Interviewer: A phenylalanine in a loop is the only aromatic residue at this site on putative germin-like protein 12-4, from japonica rice.

The target sequence is: SDPSPLQDFCVADKHSPVRVNGLPCKDAKDVSVDDFFLAANLDKPMDTTKSKAGSNVTLINVMKLAGLNTLSISMARIDYAPKGQNPPHTHPRATEILTVLEGSLYVGFVTSNQANRENKLFTKTLNKGDVFVFPQGLIHFQFNPSYDKPAVAIAALSSQNPGAITIANAVFGSHPPISDDVLAKAFQVDKKAMDWLQAQFWENNHN

The starting minibinder, 83 residues long, is: MIILVKLYPDRSEKNPPPMTLRELYRYFRRYFDEEIVDAIMRTIRYLIRMDMFDENDILYLDIEVEMEDGSERSYYAEVRRER

In silico complex, binder last:
């Protein structure tokens, strides 16, 4: 690694009209301990009933905690209802490491295209206290297989702003929509089936 | 170690010659108030101190300033260090 920075931090000045490769540094004389603190309540359950997928992600990134600027980490709590999931998605700018705090989770990721055009699925059922890694950019998911018990995970991500692309929302629910000529051929289904899939994500397309 | 900045102002017909950091400060002060220029320079100095240079000793910068009228001034820059 680099021998070490000569300056310990660059607290984000989120209200500055200036950007220099992203958020500029706040003047050091205006920095306080509160720039490194957030009363986030990550130990408390979050409501999962507003998500059709049955999960709730509480992300602590640089926009919520300015002291993270330039430090290449963020943190999340994820709550999963019984049979809830964080559906297939990617973090374009981060690797994620995750541990289960309550319940169990079936998790996995899919590799990029391999030399033989195969994409490999790696999966595991995690119990409380188990740890799993989702490599940067790869499609991954978590699913709570229990019919009656919630699950909870805590994750760290290797970016102050990891990003997220939920595959189904992006593909079927973009605004404006991807042409059904493109999608029907790509998914090898007729256009009627594709129209139906896009309609399942209609609210993302029209709000 | 010597630091030189090649600045490429957006919408400029002619780029200034390579500048030291002190000269860059003065350049930006022609167009912006002290508070804005201080934010720019503070962040550049931080990136230099964090050794954010590539394998050719070049640090690439995208600098944007939102003006009061909502317009944007943009600059591309290459910060080079002498070995």
């Amino acid at each position: 690694s680099d021998p070490s920075p000569l300056q310990d931090f660059c607290v984000a000045d989120k209200h500055s009209p200036v950007r220099v490769n992203g958020l500029p540094c706040k003047d050091a004389k205006d920095v306080s301990v509160d720039d490194f603190f957030l009363a986030a309540n990550l130990d408390k359950p979050m409501d999962t009933t507003k998500s059709k997928a049955g999960s709730n992600v509480t992300l602590i990134n640089v926009m919520k905690l300015a002291g993270l600027n330039t430090l290449s980490i963020s943190m999340a709590r994820i709550d999963y209802a019984p049979k809830g999931q964080n559906p297939p998605h990617t973090h374009p700018r981060a690797t994620e490491i995750l541990t289960v705090l309550e319940g169990s989770l079936y998790v996995g990721f899919v590799t990029s295209n391999q030399a033989n055009r195969e994409n490999k699925l790696f999966t595991k059922t995690l119990n409380k206290g188990d740890v799993f890694v989702f490599p940067q950019g790869l499609i991954h998911f978590q699913f709570n297989p229990s019919y009656d018990k919630p699950a909870v995970a805590i994750a760290a991500l290797s970016s102050q702003n990891p990003g997220a692309i939920t595959i189904a929302n992006a593909v079927f629910g973009s605004h404006p929509p991807i042409s059904d000529d493109v999608l029907a051929k790509a998914f090898q289904v007729d256009k009627k089936a594709m129209d139906w899939l896009q309609a399942q994500f209609w609210e993302n397309n029209h709000n | 170690m010597i630091i030189l900045v090649k600045l490429y102002p957006d919408r400029s017909e002619k780029n200034p010659p390579p500048m030291t950091l002190r000269e860059l400060y003065r350049y930006f002060r022609r167009y912006f108030d002290e508070e804005i220029v201080d934010a720019i320079m503070r962040t550049i100095r931080y990136l230099i101190r964090m050794d954010m240079f590539d394998e050719n000793d070049i640090l690439y910068l995208d600098i944007e300033v939102e003006m009061e009228d909502g317009s944007e001034r943009s600059y591309y820059a290459e910060v080079r260090r002498e070995r």

How do they meet?

Designer: The binder's second helix lies against the target's loops and its V18 and V20, while the binder's second strand pairs with the target's backbone from P17 to N21. All structures and outcomes here are computed, with no measured affinities behind them.

Interviewer: Each mutant alters the incumbent, the best binder so far. Take D to N at position 51, a loop residue without steady contact, with E to R at 64 and E to P at 66, which pair with target R19 and P17. Would that tighten or loosen the grip?

Designer: Loosen it, the prediction says. N51 bonds to the backbone of target D2 and P3, and R64 rests against R19, but the bond to P17 disappears. Proline has no amide hydrogen, which probably harms the strand pairing.

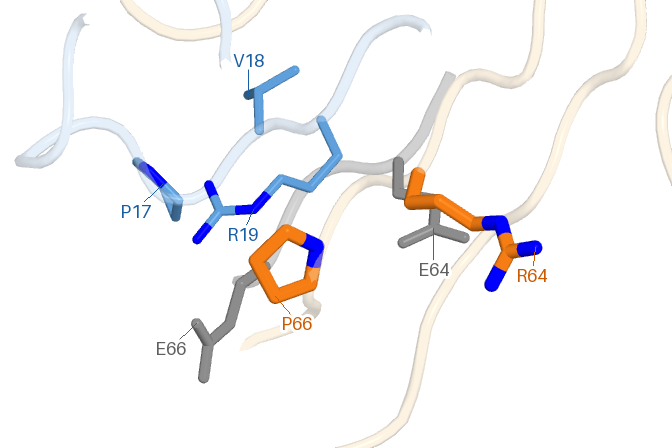
E to R at 64 and E to P at 66 beside target P17, V18 and R19, with old side chains gray, new ones orange and target residues blue. Dashes in these pictures mark polar contacts in a single prediction; some don't hold up in repeat predictions, and the text doesn't count them.

Interviewer: Is binding unaffected by D to K at 62 and E to W at 66, whose backbones bond to target N21 and P17?

Designer: No, it is predicted to drop. Those bonds survive, and although binder A39 leaves target V18, the contacts offer no clear explanation.

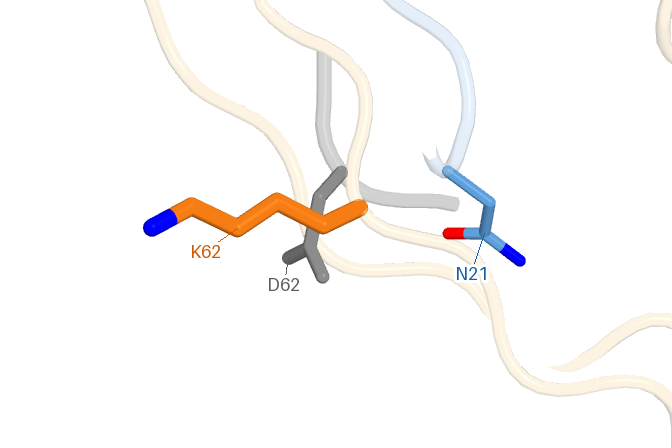
D to K at 62 beside target N21.

Interviewer: What is the net effect of just E to R at 64 and E to P at 66, opposite target R19 and P17?

Designer: A large predicted loss, with no reliable bound arrangement. Proline is again a suspect, and N51 apparently softens the damage when present.

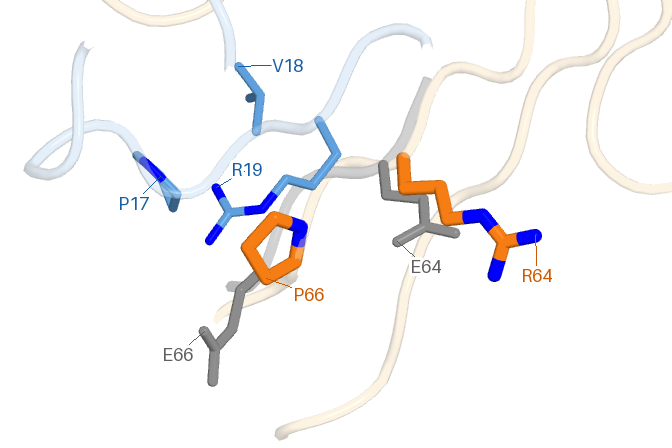
E to R at 64 and E to P at 66 near target P17, V18 and R19.

Interviewer: Does it cost anything to swap L to Q at 61, which grazes target V20 and N21, and E to L at 66, against P17?

Designer: Yes, predicted binding falls sharply, and the binder's placement becomes uncertain. A polar group may sit poorly beside the target's valine, but neither swap is isolated.

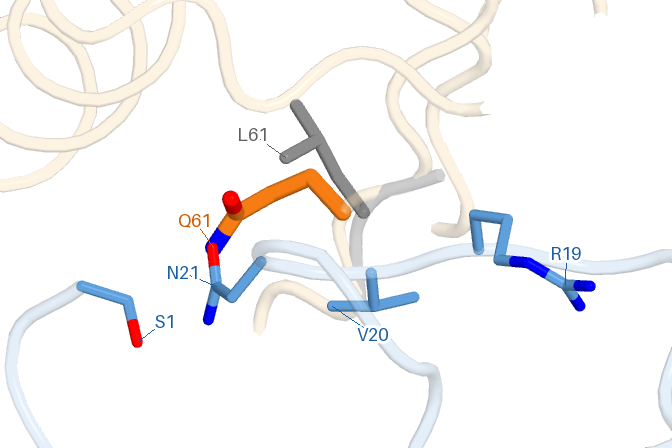
L to Q at 61 with target S1, R19, V20 and N21, the old binder overlaid on the new pose.

Interviewer: Binder T43 nestles among target V20, P24 and C25, bonding to C25's backbone. Is affinity gained or lost with T to Y at 43 plus D to N at 62, opposite target N21?

Designer: Much is lost in the prediction, and no convincing complex emerges. Tyrosine may be too bulky for threonine's niche.

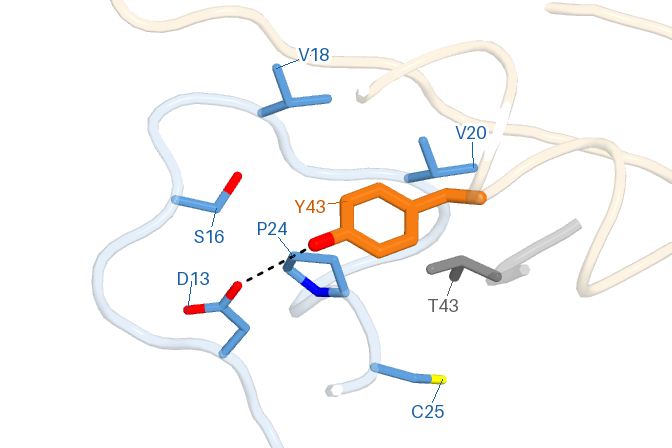
T to Y at 43 among target V18, V20, P24 and C25.

Interviewer: What follows from P to E at 9, off the interface, A to T at 39, on target V18, and R to Q at 49, on target L6?

Designer: Modelled binding becomes slightly stronger, making this the incumbent. E9 makes no steady contact, Q49 keeps L6, and T39 reaches target P24 as well as V18. That added packing may help, though the credit cannot be divided.

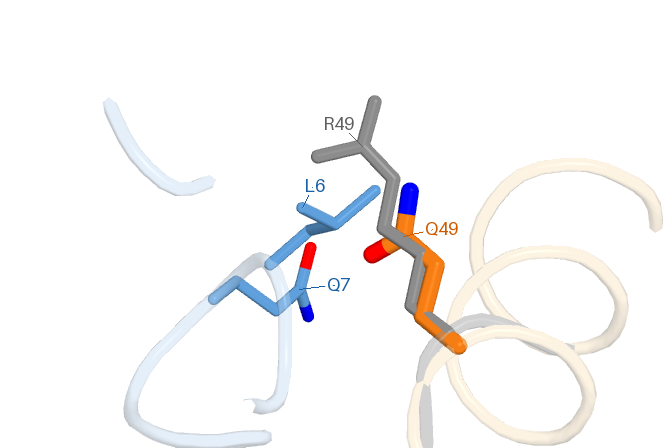
R to Q at 49 beside target L6 and Q7.

Interviewer: Would E to R at 64 and E to L at 66, paired with target R19 and P17, tighten or loosen the grip?

Designer: Neither, by prediction. Both backbone bonds persist, suggesting that the earlier trouble comes from proline at 66 more than arginine at 64.

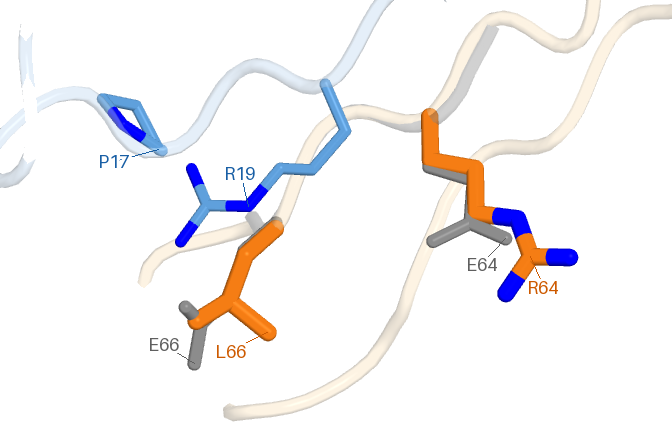
E to R at 64 and E to L at 66 beside target P17 and R19.

Interviewer: Is binding unaffected by D to N at 62, opposite target N21, and E to V at 72, in the third strand outside the interface?

Designer: Yes, essentially, as modelled. N62 keeps the bonds to N21, presumably because they rely on its backbone. The incumbent stays.

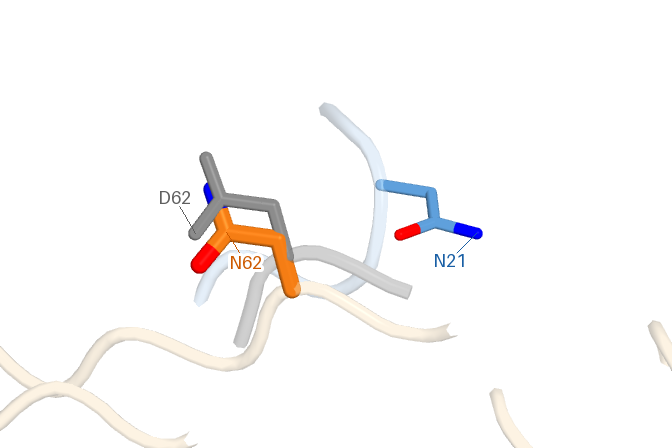
D to N at 62 beside target N21.

Interviewer: What is the net effect of M to G at 1, which lacks steady contact, and M to K at 50, a helix residue brushing target Q7?

Designer: A predicted gain, and both swaps carry forward. G1 stays free, while K50 only skims target Q7 and D8. Attraction to that aspartate is plausible, but such faint contacts don't settle the cause.

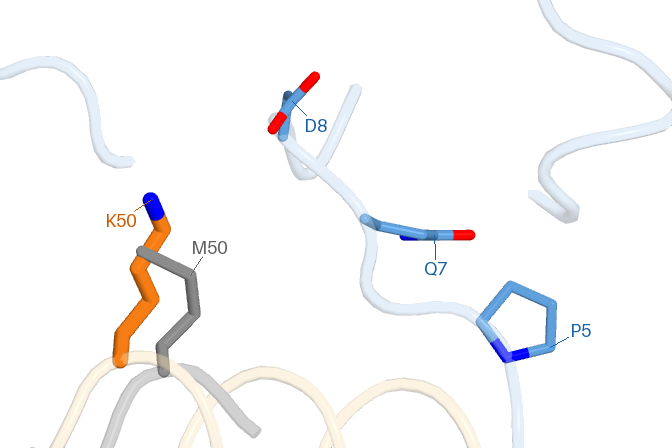
M to K at 50 near target P5, Q7 and D8.

Interviewer: Binder Q49 now touches target L6 and bonds to Q7's backbone. Does Q to M at 49 cost anything, alongside D to L at 62, opposite target N21?

Designer: No, computed binding holds, and the incumbent stands. M49 keeps L6 without the hydrogen bond, and L62 still pairs with N21, so neither polar side chain seems essential.

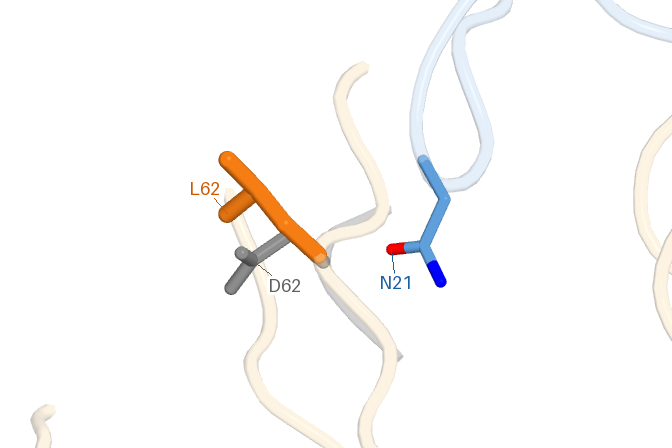
D to L at 62 beside target N21.

Interviewer: Does affinity rise or fall with L to Y at 47, a helix residue just reaching target V20 and N21, plus D to N at 62, paired with N21?

Designer: Predicted affinity rises, giving a new incumbent. Y47 lies against V20 and bonds to its backbone, while binder L61 replaces I63 against that valine. N62 keeps the same bonds and looks neutral in an earlier mutant, so tyrosine is the likelier contributor, though it is not tested alone.

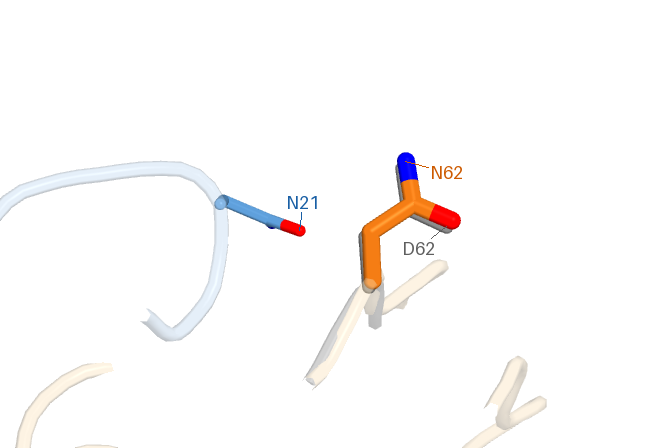
D to N at 62 opposite target N21.

Interviewer: What follows from T to S at 43, Y to L at 47 and Q to Y at 49? Between them, the old residues touch target V20, P24, C25, L6 and Q7.

Designer: Modelled binding weakens. S43 keeps its bond to C25 but stops packing against P24 and C25. L47 trades V20 for target N21, and Y49 loses Q7. Any of these losses could contribute.

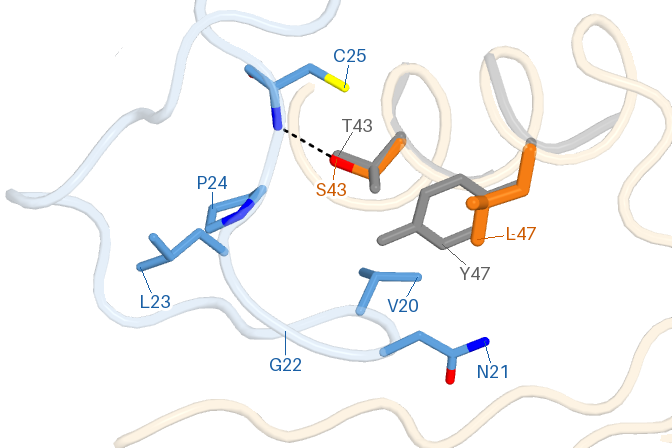
T to S at 43 and Y to L at 47 along target V20 to C25.

Interviewer: Would E to R at 34, without steady contact, and R to E at 45, grazing target S4, tighten or loosen the grip?

Designer: Likely neither, according to the prediction. R34 stays clear and E45 merely brushes target Q7, so these helix positions seem peripheral enough to tolerate reversed charges.

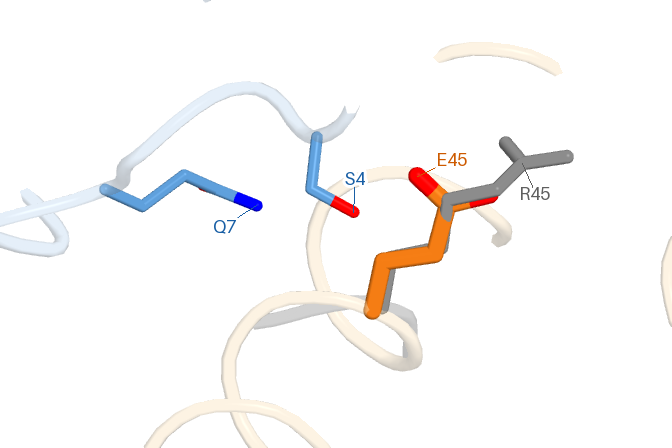
R to E at 45 near target S4 and Q7.

Interviewer: Is binding unaffected by Q to W at 49, on target L6 and Q7, and E to L at 66, on target P17?

Designer: Yes, expected binding is about the same, and neither swap is kept. W49 covers target P3 and L6, perhaps offsetting the loss of Q7, while L66 preserves the pairing.

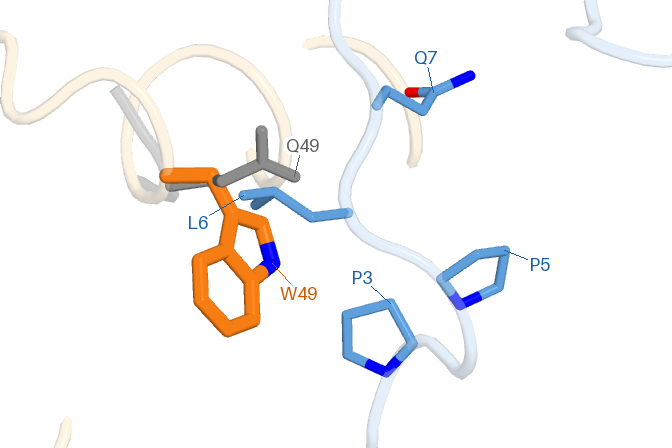
Q to W at 49 near target P3, P5, L6 and Q7.

Interviewer: Binder R42 bonds to target C25, lies along K26 and forms a salt bridge with D27. What is the net effect of R to E at 42 with E to W at 66, on target P17?

Designer: A large predicted loss. W66 keeps its contacts, but E42 loses arginine's and puts a negative charge beside D27. Repulsion is a likely cause, although W66 also appears in an earlier losing mutant.

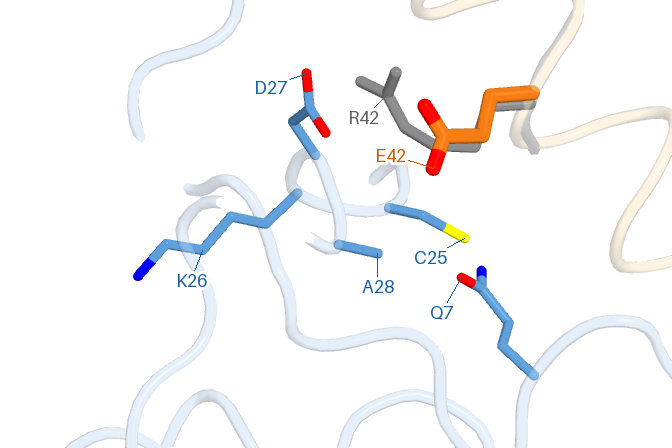
R to E at 42 near target C25, K26 and D27.

Interviewer: Binder Y46 sits among target Q7, F9, C10, C25 and T70, hydrogen bonding to T70. Does Y to L at 46 cost anything, with E to F at 66, on target P17?

Designer: Yes, a great deal of predicted binding. F66 adds contact with target R19, but L46 retains only Q7 and C25. Leucine probably cannot fill the pocket, and it has no hydroxyl for T70.

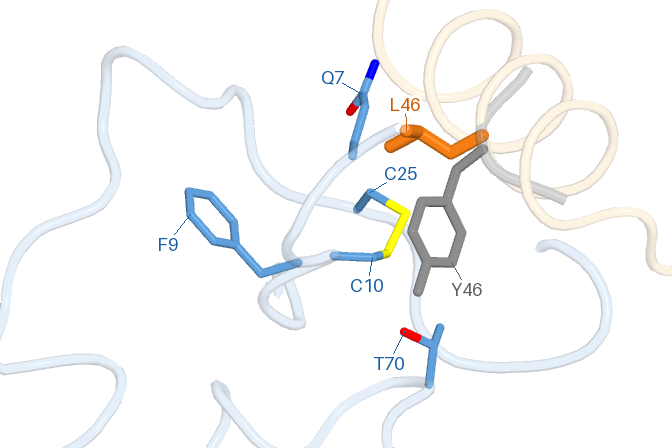
Y to L at 46 among target Q7, F9, C10, C25 and T70.

Interviewer: Is affinity gained or lost with E to D at 64, paired with target R19, and V to W at 65, lightly touching target P17 and V18?

Designer: It is predicted to fall steeply. D64 still pairs with R19 and W65 presses on V18, but binder I36, T39 and Y47 lose packing against target P17, V18 and V20, respectively. Tryptophan may crowd the helix away, and aspartate generally suits strands poorly.

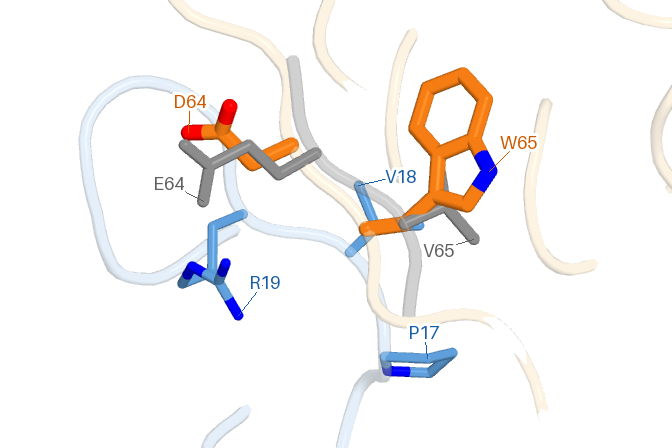
E to D at 64 and V to W at 65 beside target P17, V18 and R19.

Interviewer: What follows from Y to I at 46, in the pocket by target F9, and L to W at 61, on target V20?

Designer: Computed binding becomes far weaker. I46 misses target F9 and T70, W61 touches V20 and N21, and binder I36 leaves target P17 and V18. This echoes leucine at 46, though the added bulk at 61 may also hurt.

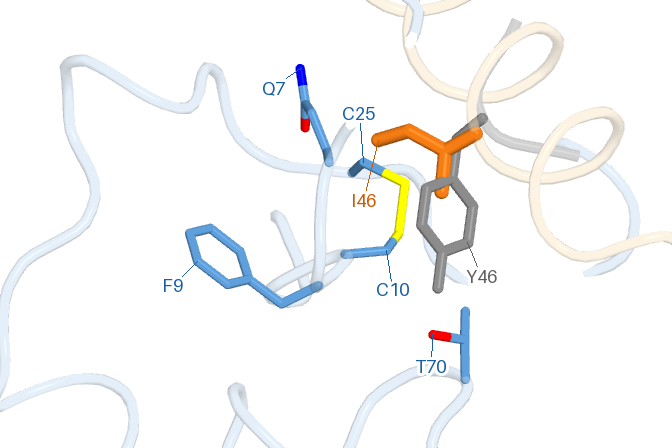
Y to I at 46 among target Q7, F9, C10, C25 and T70.

Interviewer: Which design comes out best overall?

Designer: The one carrying M to G at 1, P to E at 9, A to T at 39, L to Y at 47, R to Q at 49, M to K at 50 and D to N at 62. It is predicted to bind far better than the start, with a confidently modelled interface.

Its sequence is: GIILVKLYEDRSEKNPPPMTLRELYRYFRRYFDEEIVDTIMRTIRYYIQKDMFDENDILYLNIEVEMEDGSERSYYAEVRRER

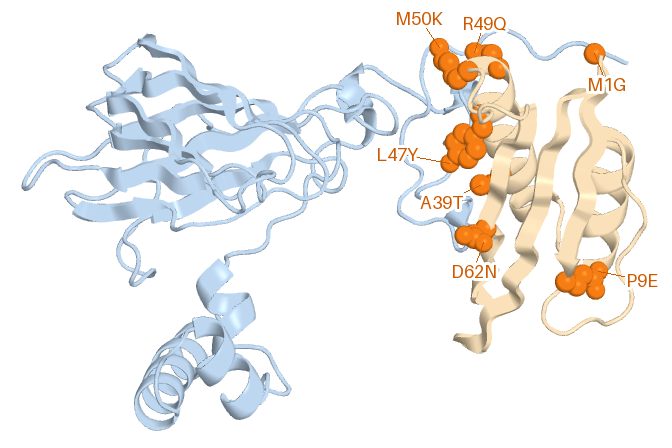
The whole final complex, with the target pale blue, the binder pale orange and side chains that differ from the start as orange spheres.

Interviewer: So what does this target want from a binder?

Designer: On the helix, the predictions favor arginine at 42 for target D27, a compact threonine at 43 for P24 and C25, and tyrosine at 46 to reach F9 and T70. They also favor tyrosine at 47 against target V20, with binder I36, T39 and I40 covering target V18. Position 49 accepts varied side chains that touch target L6.

On the strand, they favor unbroken backbone pairing at 62, 64 and 66, where several side chains serve, and moderate hydrophobic residues at 61 and 65. Because the swaps come in groups, the warnings are inferences: avoid negative charge at 42, bulk at 43 or 65, smaller aliphatic residues at 46, glutamine or tryptophan at 61, and proline or possibly tryptophan at 66.